The target is a glycosyltransferase from Halobacteria.

Target sequence: MDGASVVVFTDTYLPTVNGVTYTIKTWRERWERRGGRMDVVFPRAAGHDPDPGEYSVRSVAFPFYDGFRVAAPRVPRRVRRGDLDVVHSHTPFSLGLAGLRLASRREVPFVASYHTPTAEYADYLTSNPRLERGIESMSTRYERWFLSRADAVIVPSAETRDRLASLG

Starting minibinder: MTPAERQVRFIRGLARALAFMAPGADPVRDPFRALRRREREVLREEPLSGEERRRFRRAVREGEALVRREYDKARRAQ

This is the structural model for those sequences.
């Protein structure tokens, strides 16, 4: 693996512990154990100071779903100018999209992970059934578009996949 | 970095991502499809010399071998 560099982009991270955060930490440990480097770009939040290789971006809380934040779609300068072999976005929102743009500019592979269908968030945005269905349809279209931009889509473990399938 | 070197780096990064980032992940029906698609695109669209094309094809085959080896290891560990 000798020095292979991945930059992860995520719209949810520590101090929140959820399936995305857990996956990022687990994959980072394994990647670095093999001699690589995996840096993380994440939304700044009280309760977590960046460790080495972690780069926060200014953000605000997303009031309708715990653990997610709305960050400026920016790439920190040290990430933009640093070594880069792969970009991996774990979520499709502002930082996930910033990752896609970085991969395009640097002409490196873009990898996307599929964790939770974005349509599930529509329920938190409105109680109106017609508007909720409209939001779900648009969220699904955006998610398909986002994943279609990836050179590879990685589905979490079979156990996680089974949980996703049981949800819908 | 030359265009050929950039394409070799790209394919190596993609192969490593496929091989190592998600052990135990459910593979797409043909996990080599992304590598072969990229190979076809590069060979069709990039003005590579004969030597540069051979170097790039070798990198693709090395990447495929890495992916195959790591997927086989993951299956045996189950």
């Amino acid at each position: 693996m000798d020095g292979a560099s991945v930059v992860v982009f995520t719209d949810t991270y520590l101090p929140t512990v959820n399936g995305v955060t857990y996956t990022i930490k687990t994959w980072r440990e394994r990647w670095e154990r093999r001699g690589g480097r995996m840096d993380v770009v994440f939304p700044r939040a009280a309760g977590h100071d960046p460790d080495p290789g972690e780069y926060s971006v200014r953000s605000v809380a997303f009031p309708f779903y715990d653990g997610f934040r709305v960050a400026a779609p920016r790439v920190p300068r040290r990430v933009r100018r640093g070594d880069l072999d792969v970009v991996h976005s774990h979520t499709p929102f502002s930082l996930g999209l910033a990752g896609l743009r970085l991969a395009s500019r640097r002409e490196v592979p873009f990898v996307a992970s599929y964790h939770t269908p974005t349509a599930e968030y529509a329920d938190y945005l409105t109680s109106n059934p017609r508007l909720e269905r409209g939001i779900e349809s648009m969220s699904t279209r955006y998610e398909r578009w986002f994943l279609s931009r990836a050179d590879a889509v990685i589905v979490p473990s079979a156990e996680t996949r089974d949980r996703l399938a049981s949800l819908g | 970095m030359t265009p050929a070197e950039r394409q070799v780096r790209f394919i190596r990064g993609l192969a490593r991502a496929l091989a190592f980032m998600a052990p135990g992940a459910d593979p797409v029906r043909d996990p080599f499809r992304a590598l072969r698609r990229r190979e076809r695109e590069v060979l069709r669209e990039e003005p590579l010399s004969g030597e540069e094309r051979r170097r790039f094809r070798r990198a693709v085959r090395e990447g495929e071998a890495l992916v195959r080896r790591e997927y086989d290891k993951a299956r045996r560990a189950q």

All structures and binding effects described here are computed, not measured.

Trial 1: what does F10Y/G13Y/P23A do to the starting binder, our reference? In its first helix, Phe10 lies against the target's Glu107, Val108, Pro109 and Asp151, and Gly13 grazes Val86. Its loop residue Pro23 rests on target Arg30.

Prediction: The variant binds much more weakly in silico. Tyr10 slides toward target Val111, Tyr13 hydrogen-bonds to target His88, and Ala23 has no steady partner. Binder Arg6 loses its salt bridge to target Glu107 as the binder shifts, perhaps to accommodate the bulk at 13.

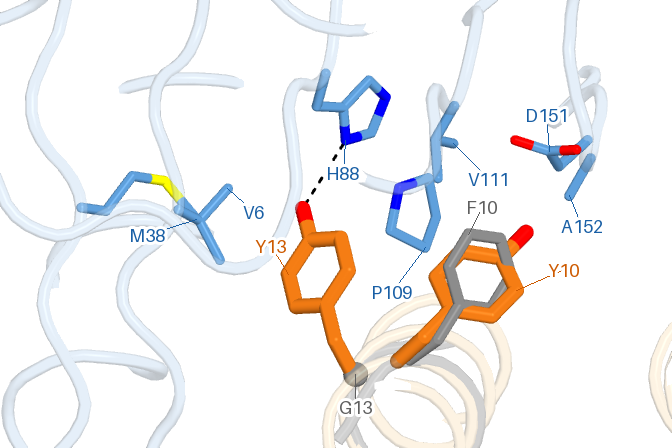
F10Y and G13Y near target Pro109 and His88, with the old binder overlaid on the new pose, old side chains gray, new ones orange and target residues blue. In every panel, a dashed line is a polar contact in that particular model; the text goes by what most predictions agree on, which may be fewer bonds.

Trial 2: what about F10M/L14M/L18I, all in the first helix? Binder Phe10 and Leu14 share the target's Pro109 and Asp151, while Leu18 brushes target Ala152.

Prediction: These mutations are expected to hurt badly. Met14 keeps leucine's partners and Ile18 settles on target Ala152, but Met10 retains only target Val108 and Pro109. A flexible chain may cover this patch less well than a flat ring.

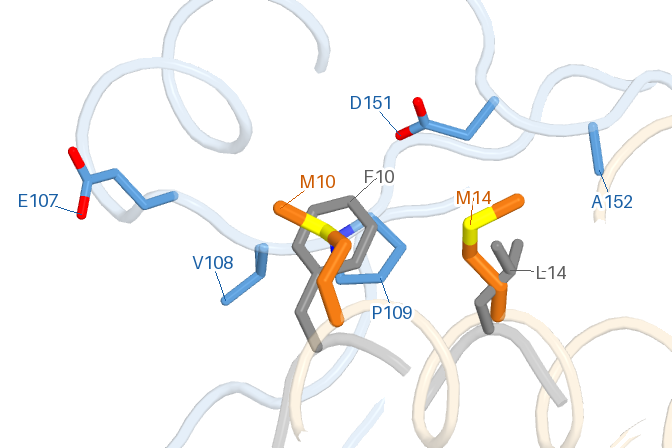
F10M and L14M beside target Val108, Pro109 and Asp151.

Trial 3: how does R9M/F10V/M21Y fare? Binder Arg9 has no steady partner, Phe10 covers the target's Pro109 patch, and Met21, in the loop, nestles among target Val6, Trp27, Trp31 and His88.

Prediction: It underperforms the reference by far in silico. Tyr21 hydrogen-bonds to target His88 but leaves Val6 and Trp31, and Met9 only skims target Asp85. Val10, probably too short, reaches just Pro109.

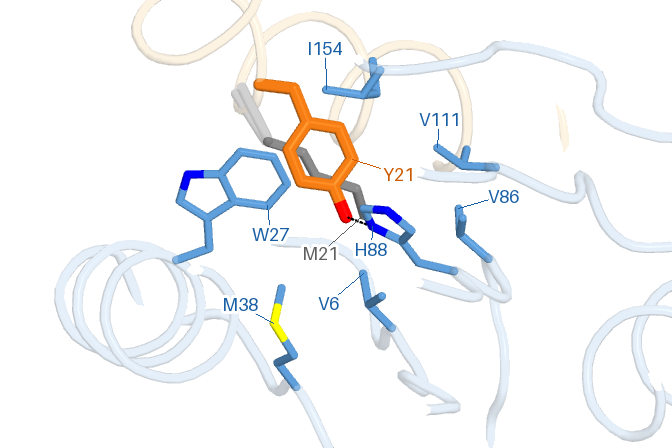
M21Y among target Trp27, His88 and Ile154.

Trial 4: what follows from G13A/L14V/F20V? Along the binder's first helix, Gly13 sits near target Val86, Leu14 meets Pro109 and Asp151, and Phe20 meets Met1, Trp31 and Arg34.

Prediction: Binding is predicted to weaken sharply. No reliable pose emerges, so contacts cannot explain it, though valine's branched side chain generally suits helices poorly.

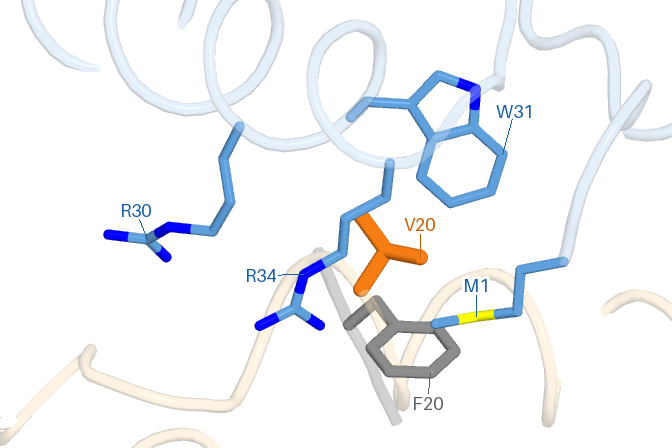
The site of F20V, with target Met1, Trp31 and Arg34.

Trial 5: does D26E/G63A matter? The binder's loop residue Asp26 grazes target Val155 and Arg161, and Gly63, in the third helix, has no steady contact.

Prediction: Computed binding is about unchanged, and the reference stays. Glu26 gains a salt bridge to target Arg161 and a backbone hydrogen bond with Val155, while Ala63 stays clear. Binder Met21 loses its backbone bond to target Trp27, possibly offsetting the gain.

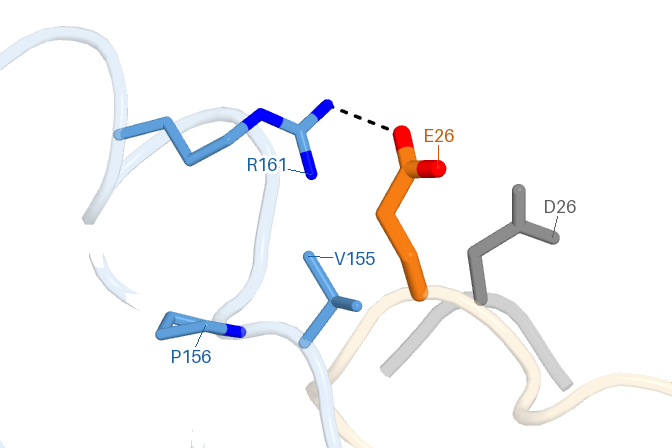
D26E beside target Val155 and Arg161.

Trial 6: and P23F/D26E? In the binder's loop, Pro23 leans on target Arg30, and Asp26 lies near Val155 and Arg161.

Prediction: This pair is predicted to bind more weakly. Phe23 reaches target Arg34, Glu26 now rests on target Pro156 without a salt bridge, and binder Met21 leaves target Val6. Since D26E was tolerated in trial 5, losing proline's rigidity is the likelier cause.

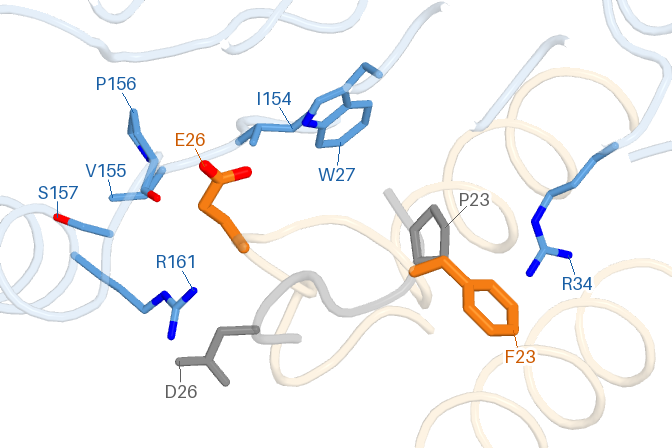
D26E and P23F near target Pro156 and Arg34, with the old binder overlaid on the new pose.

Trial 7: what comes of R16A/F20S/A22P? Late in the binder's first helix, Arg16 touches target Met1, and Phe20 touches Met1, Trp31 and Arg34. In the loop, Ala22 meets target Trp27 and Ile154.

Prediction: The trio is predicted to strengthen binding and becomes the reference. The binder shifts, putting Ala16 and Ser20 on target Trp31 and Pro22 on Trp27. Backbone hydrogen bonds form from binder Ala19, Ser20 and Val28 to target Arg34, Arg30 and Val153, respectively. Smaller side chains may let the backbone approach while proline stiffens the loop, but no single mutation can be credited.

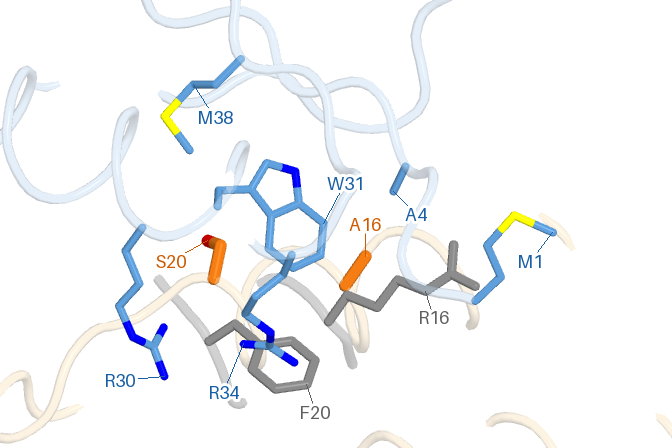
F20S and R16A near target Arg30, Trp31 and Arg34.

Trial 8: where does A25V/Q78E lead? Binder Ala25, in the loop, contacts target Trp27, and the terminal Gln78 brushes target Arg161.

Prediction: The result underperforms heavily in silico. Val25 adds target Ile154, Glu78 finds no steady partner, and binder Ala19 loses its bond to target Arg34. These modest changes do not explain so large a drop.

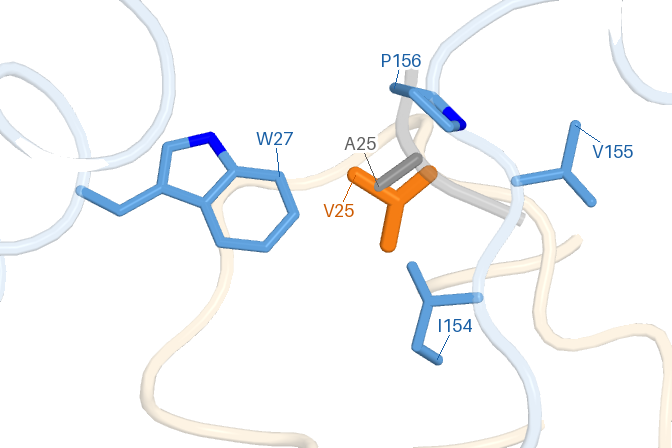
A25V beside target Trp27 and Ile154.

Trial 9: what should we expect of R6N/R9I/L14F in the first helix? Binder Arg6 pairs with target Glu107, Arg9 now pairs with Asp85 and bonds to Leu84's backbone, and Leu14 sits on Pro109.

Prediction: The set is expected to hurt greatly, and no dependable pose is found. Neither asparagine nor isoleucine can form a salt bridge, a plausible cause, although Phe14 may contribute.

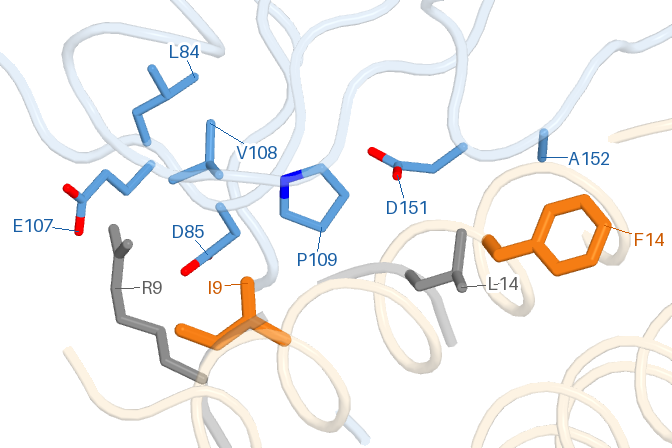
The sites of R9I and L14F, with target Leu84, Asp85 and Pro109.

Trial 10: how about M21L/R29E in the loop? Binder Met21 lies on target Trp27 and Ile154, and Arg29 hydrogen-bonds to the backbone of target Leu147 and Ala150.

Prediction: The variant is predicted to bind more weakly. Leu21 preserves methionine's contacts, whereas Glu29 has no steady ones. Glutamate cannot donate hydrogen bonds to backbone carbonyls, making it the likelier cause.

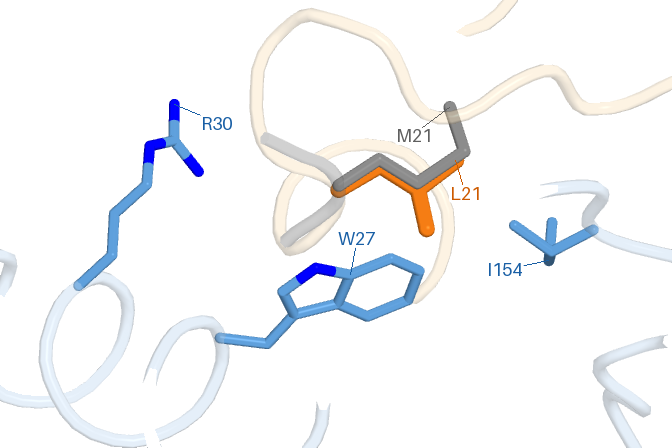
M21L beside target Trp27, Arg30 and Ile154.

Trial 11: what does A25E/D26I do to the loop? Binder Ala25 touches target Trp27, while Asp26 now has a backbone bond with target Val155 and a salt bridge to Arg161.

Prediction: This design is predicted to bind more tightly and takes over as the reference. Glu25 spans target Trp27, Ile154 and Pro156. Ile26 gives up the salt bridge but keeps the backbone bond and lies against target Ser157 and Ala158. Broader packing apparently outweighs an exposed charge pair.

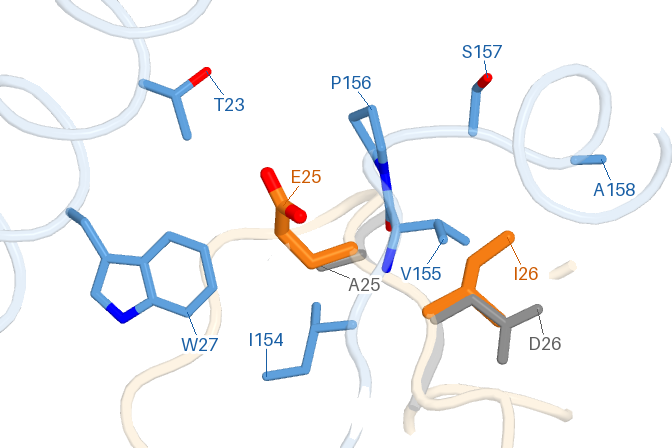
D26I and A25E along target Trp27 and Ile154 to Ala158.

Trial 12: what happens with L14G/S20E/P22E? In the binder's first helix, Leu14 covers target Pro109 and Asp151, and Ser20 hydrogen-bonds to Trp27 and touches Trp31. Its loop residue Pro22 meets target Thr26, Trp27 and Arg30.

Prediction: Binding is predicted to weaken drastically, with no trustworthy pose. Glycine removes a packing side chain and loosens helices, and the glutamates may fit poorly beside the target's tryptophans.

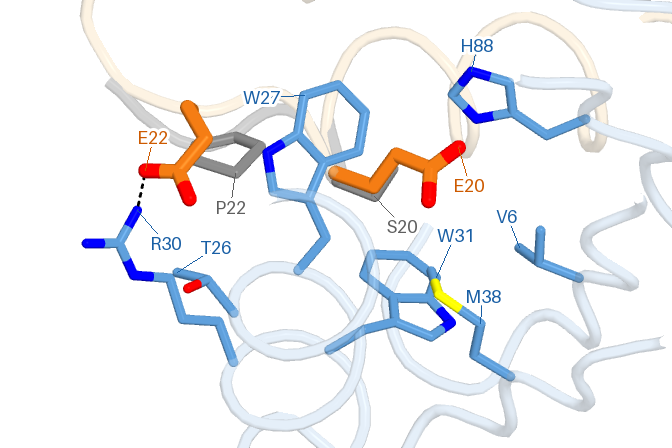
The sites of S20E and P22E, with target Trp27, Arg30 and Trp31.

Trial 13: how does G13Q/E25F compare? Binder Gly13 skims target Asp85, Val86 and Pro109 from the first helix, and Glu25 lies across Trp27, Ile154 and Pro156.

Prediction: It underperforms in silico despite new contacts. Gln13 hydrogen-bonds to target Asp85, and Phe25 reaches target Thr23 and His115 but leaves Trp27. Binder Arg9 and Ala19 lose their bonds to target Leu84 and Arg34, respectively, suggesting that added bulk displaces existing interactions.

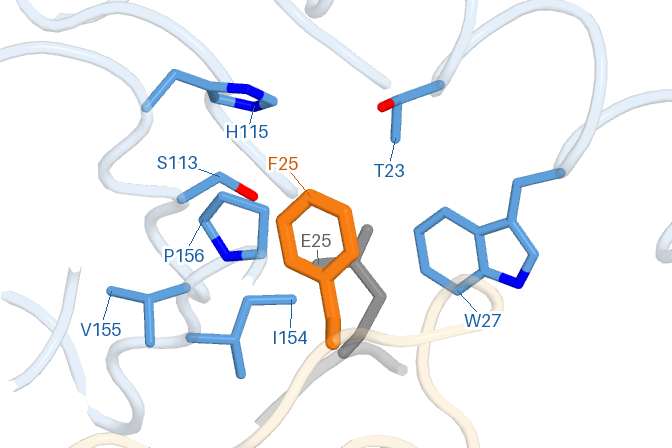
E25F among target Thr23, His115, Ile154 and Pro156.

Trial 14: what of G24P/I26Q in the loop? Binder Gly24 grazes target Val155 to Ser157, and Ile26 bonds to Val155's backbone and touches Ser157 and Ala158.

Prediction: The pair is expected to hurt. The binder shifts, leaving Pro24 and Gln26 just brushing target Arg30 and Trp27. Proline may forbid a bend that glycine allows, pulling the loop off Val155, though glutamine could share responsibility.

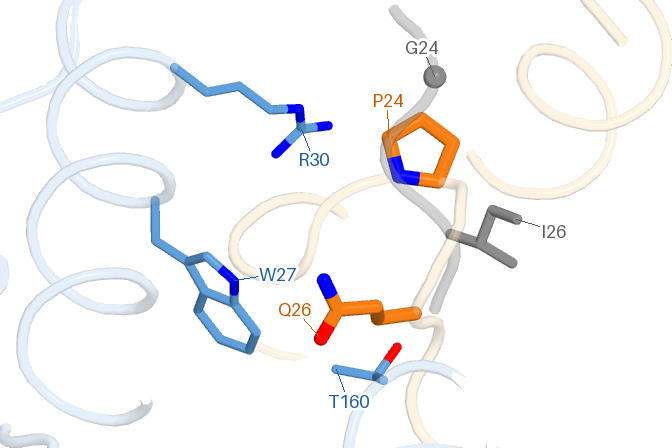
I26Q and G24P near target Trp27 and Arg30, with the old binder overlaid on the new pose.

Trial 15: what does L14F/R29F bring? Binder Leu14 rests on target Pro109 and Asp151, and Arg29 reaches from the loop to the backbone of Leu147 and Ala150.

Prediction: Computed binding is far weaker. Phe14 keeps leucine's partners, Phe29 lies on target Ala152 and Val153, and binder Ser20 stops hydrogen-bonding to target Trp27. Like glutamate, phenylalanine cannot replace arginine's hydrogen bonds, which probably contributes.

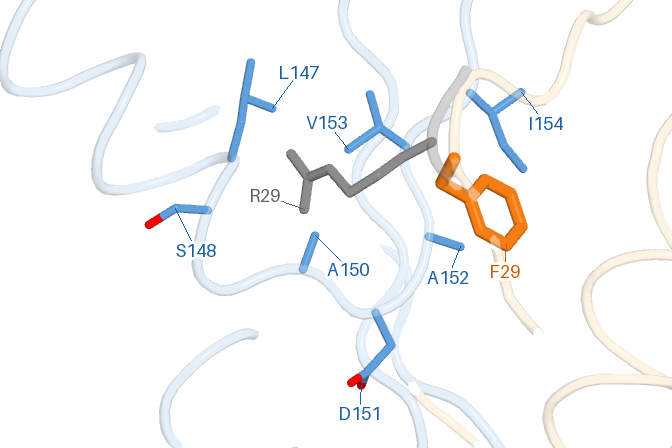
R29F near target Leu147, Ala150, Ala152 and Val153.

Trial 16: and M21A/P22G/P31H? In the binder's loop, Met21 contacts target Trp27 and Ile154, and Pro22 contacts Thr26, Trp27 and Arg30. Pro31, in its second helix, grazes target Asp151.

Prediction: These mutations are predicted to weaken binding. Ala21 keeps its neighbors and His31 reaches target Ile154, but Gly22 makes only glancing contact. The binder shifts and its Arg9 loses the salt bridge to target Asp85, perhaps because the loop is floppier.

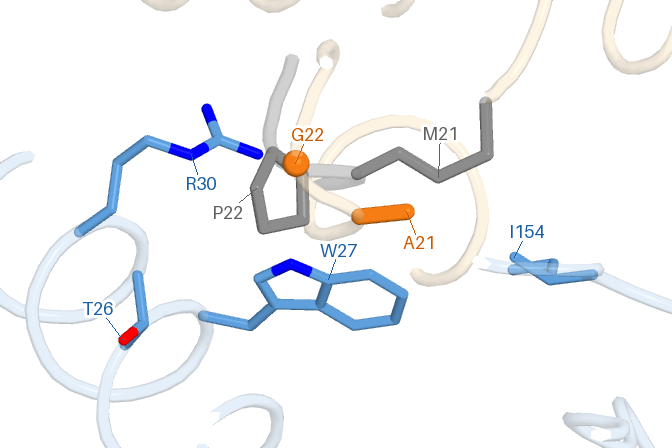
M21A and P22G beside target Thr26, Trp27, Arg30 and Ile154.

The best design is that of trial 11, carrying R16A/F20S/A22P/A25E/D26I. It far outperforms the start in silico, with a confidently modelled interface.

Final sequence: MTPAERQVRFIRGLAAALASMPPGEIPVRDPFRALRRREREVLREEPLSGEERRRFRRAVREGEALVRREYDKARRAQ

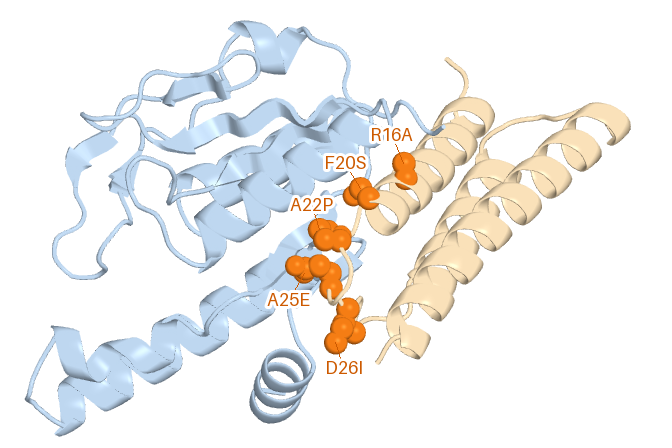
The final complex, with the target pale blue, the binder pale orange and side chains that differ from the start as orange spheres.

What does this target want? In the binder's first helix, the predictions favor arginines at 6 and 9 facing target Glu107 and Asp85, Phe10 and Leu14 over target Pro109, and small residues at 16 and 20 near target Trp31. In the loop, they favor Met21, Pro22 and Glu25 around target Trp27, Pro23 on target Arg30, and a flexible Gly24. The backbones of binder Ile26 and Val28 should pair with target Val155 and Val153, and binder Arg29 should reach the backbone of target Leu147 and Ala150.

The predictions disfavor enlarging binder Gly13, replacing Phe10, Leu14 or the loop prolines, and removing the arginines at 6, 9 and 29. Because mutations always came in groups, these preferences are inferences, but extra contacts repeatedly failed to pay when existing hydrogen bonds were lost.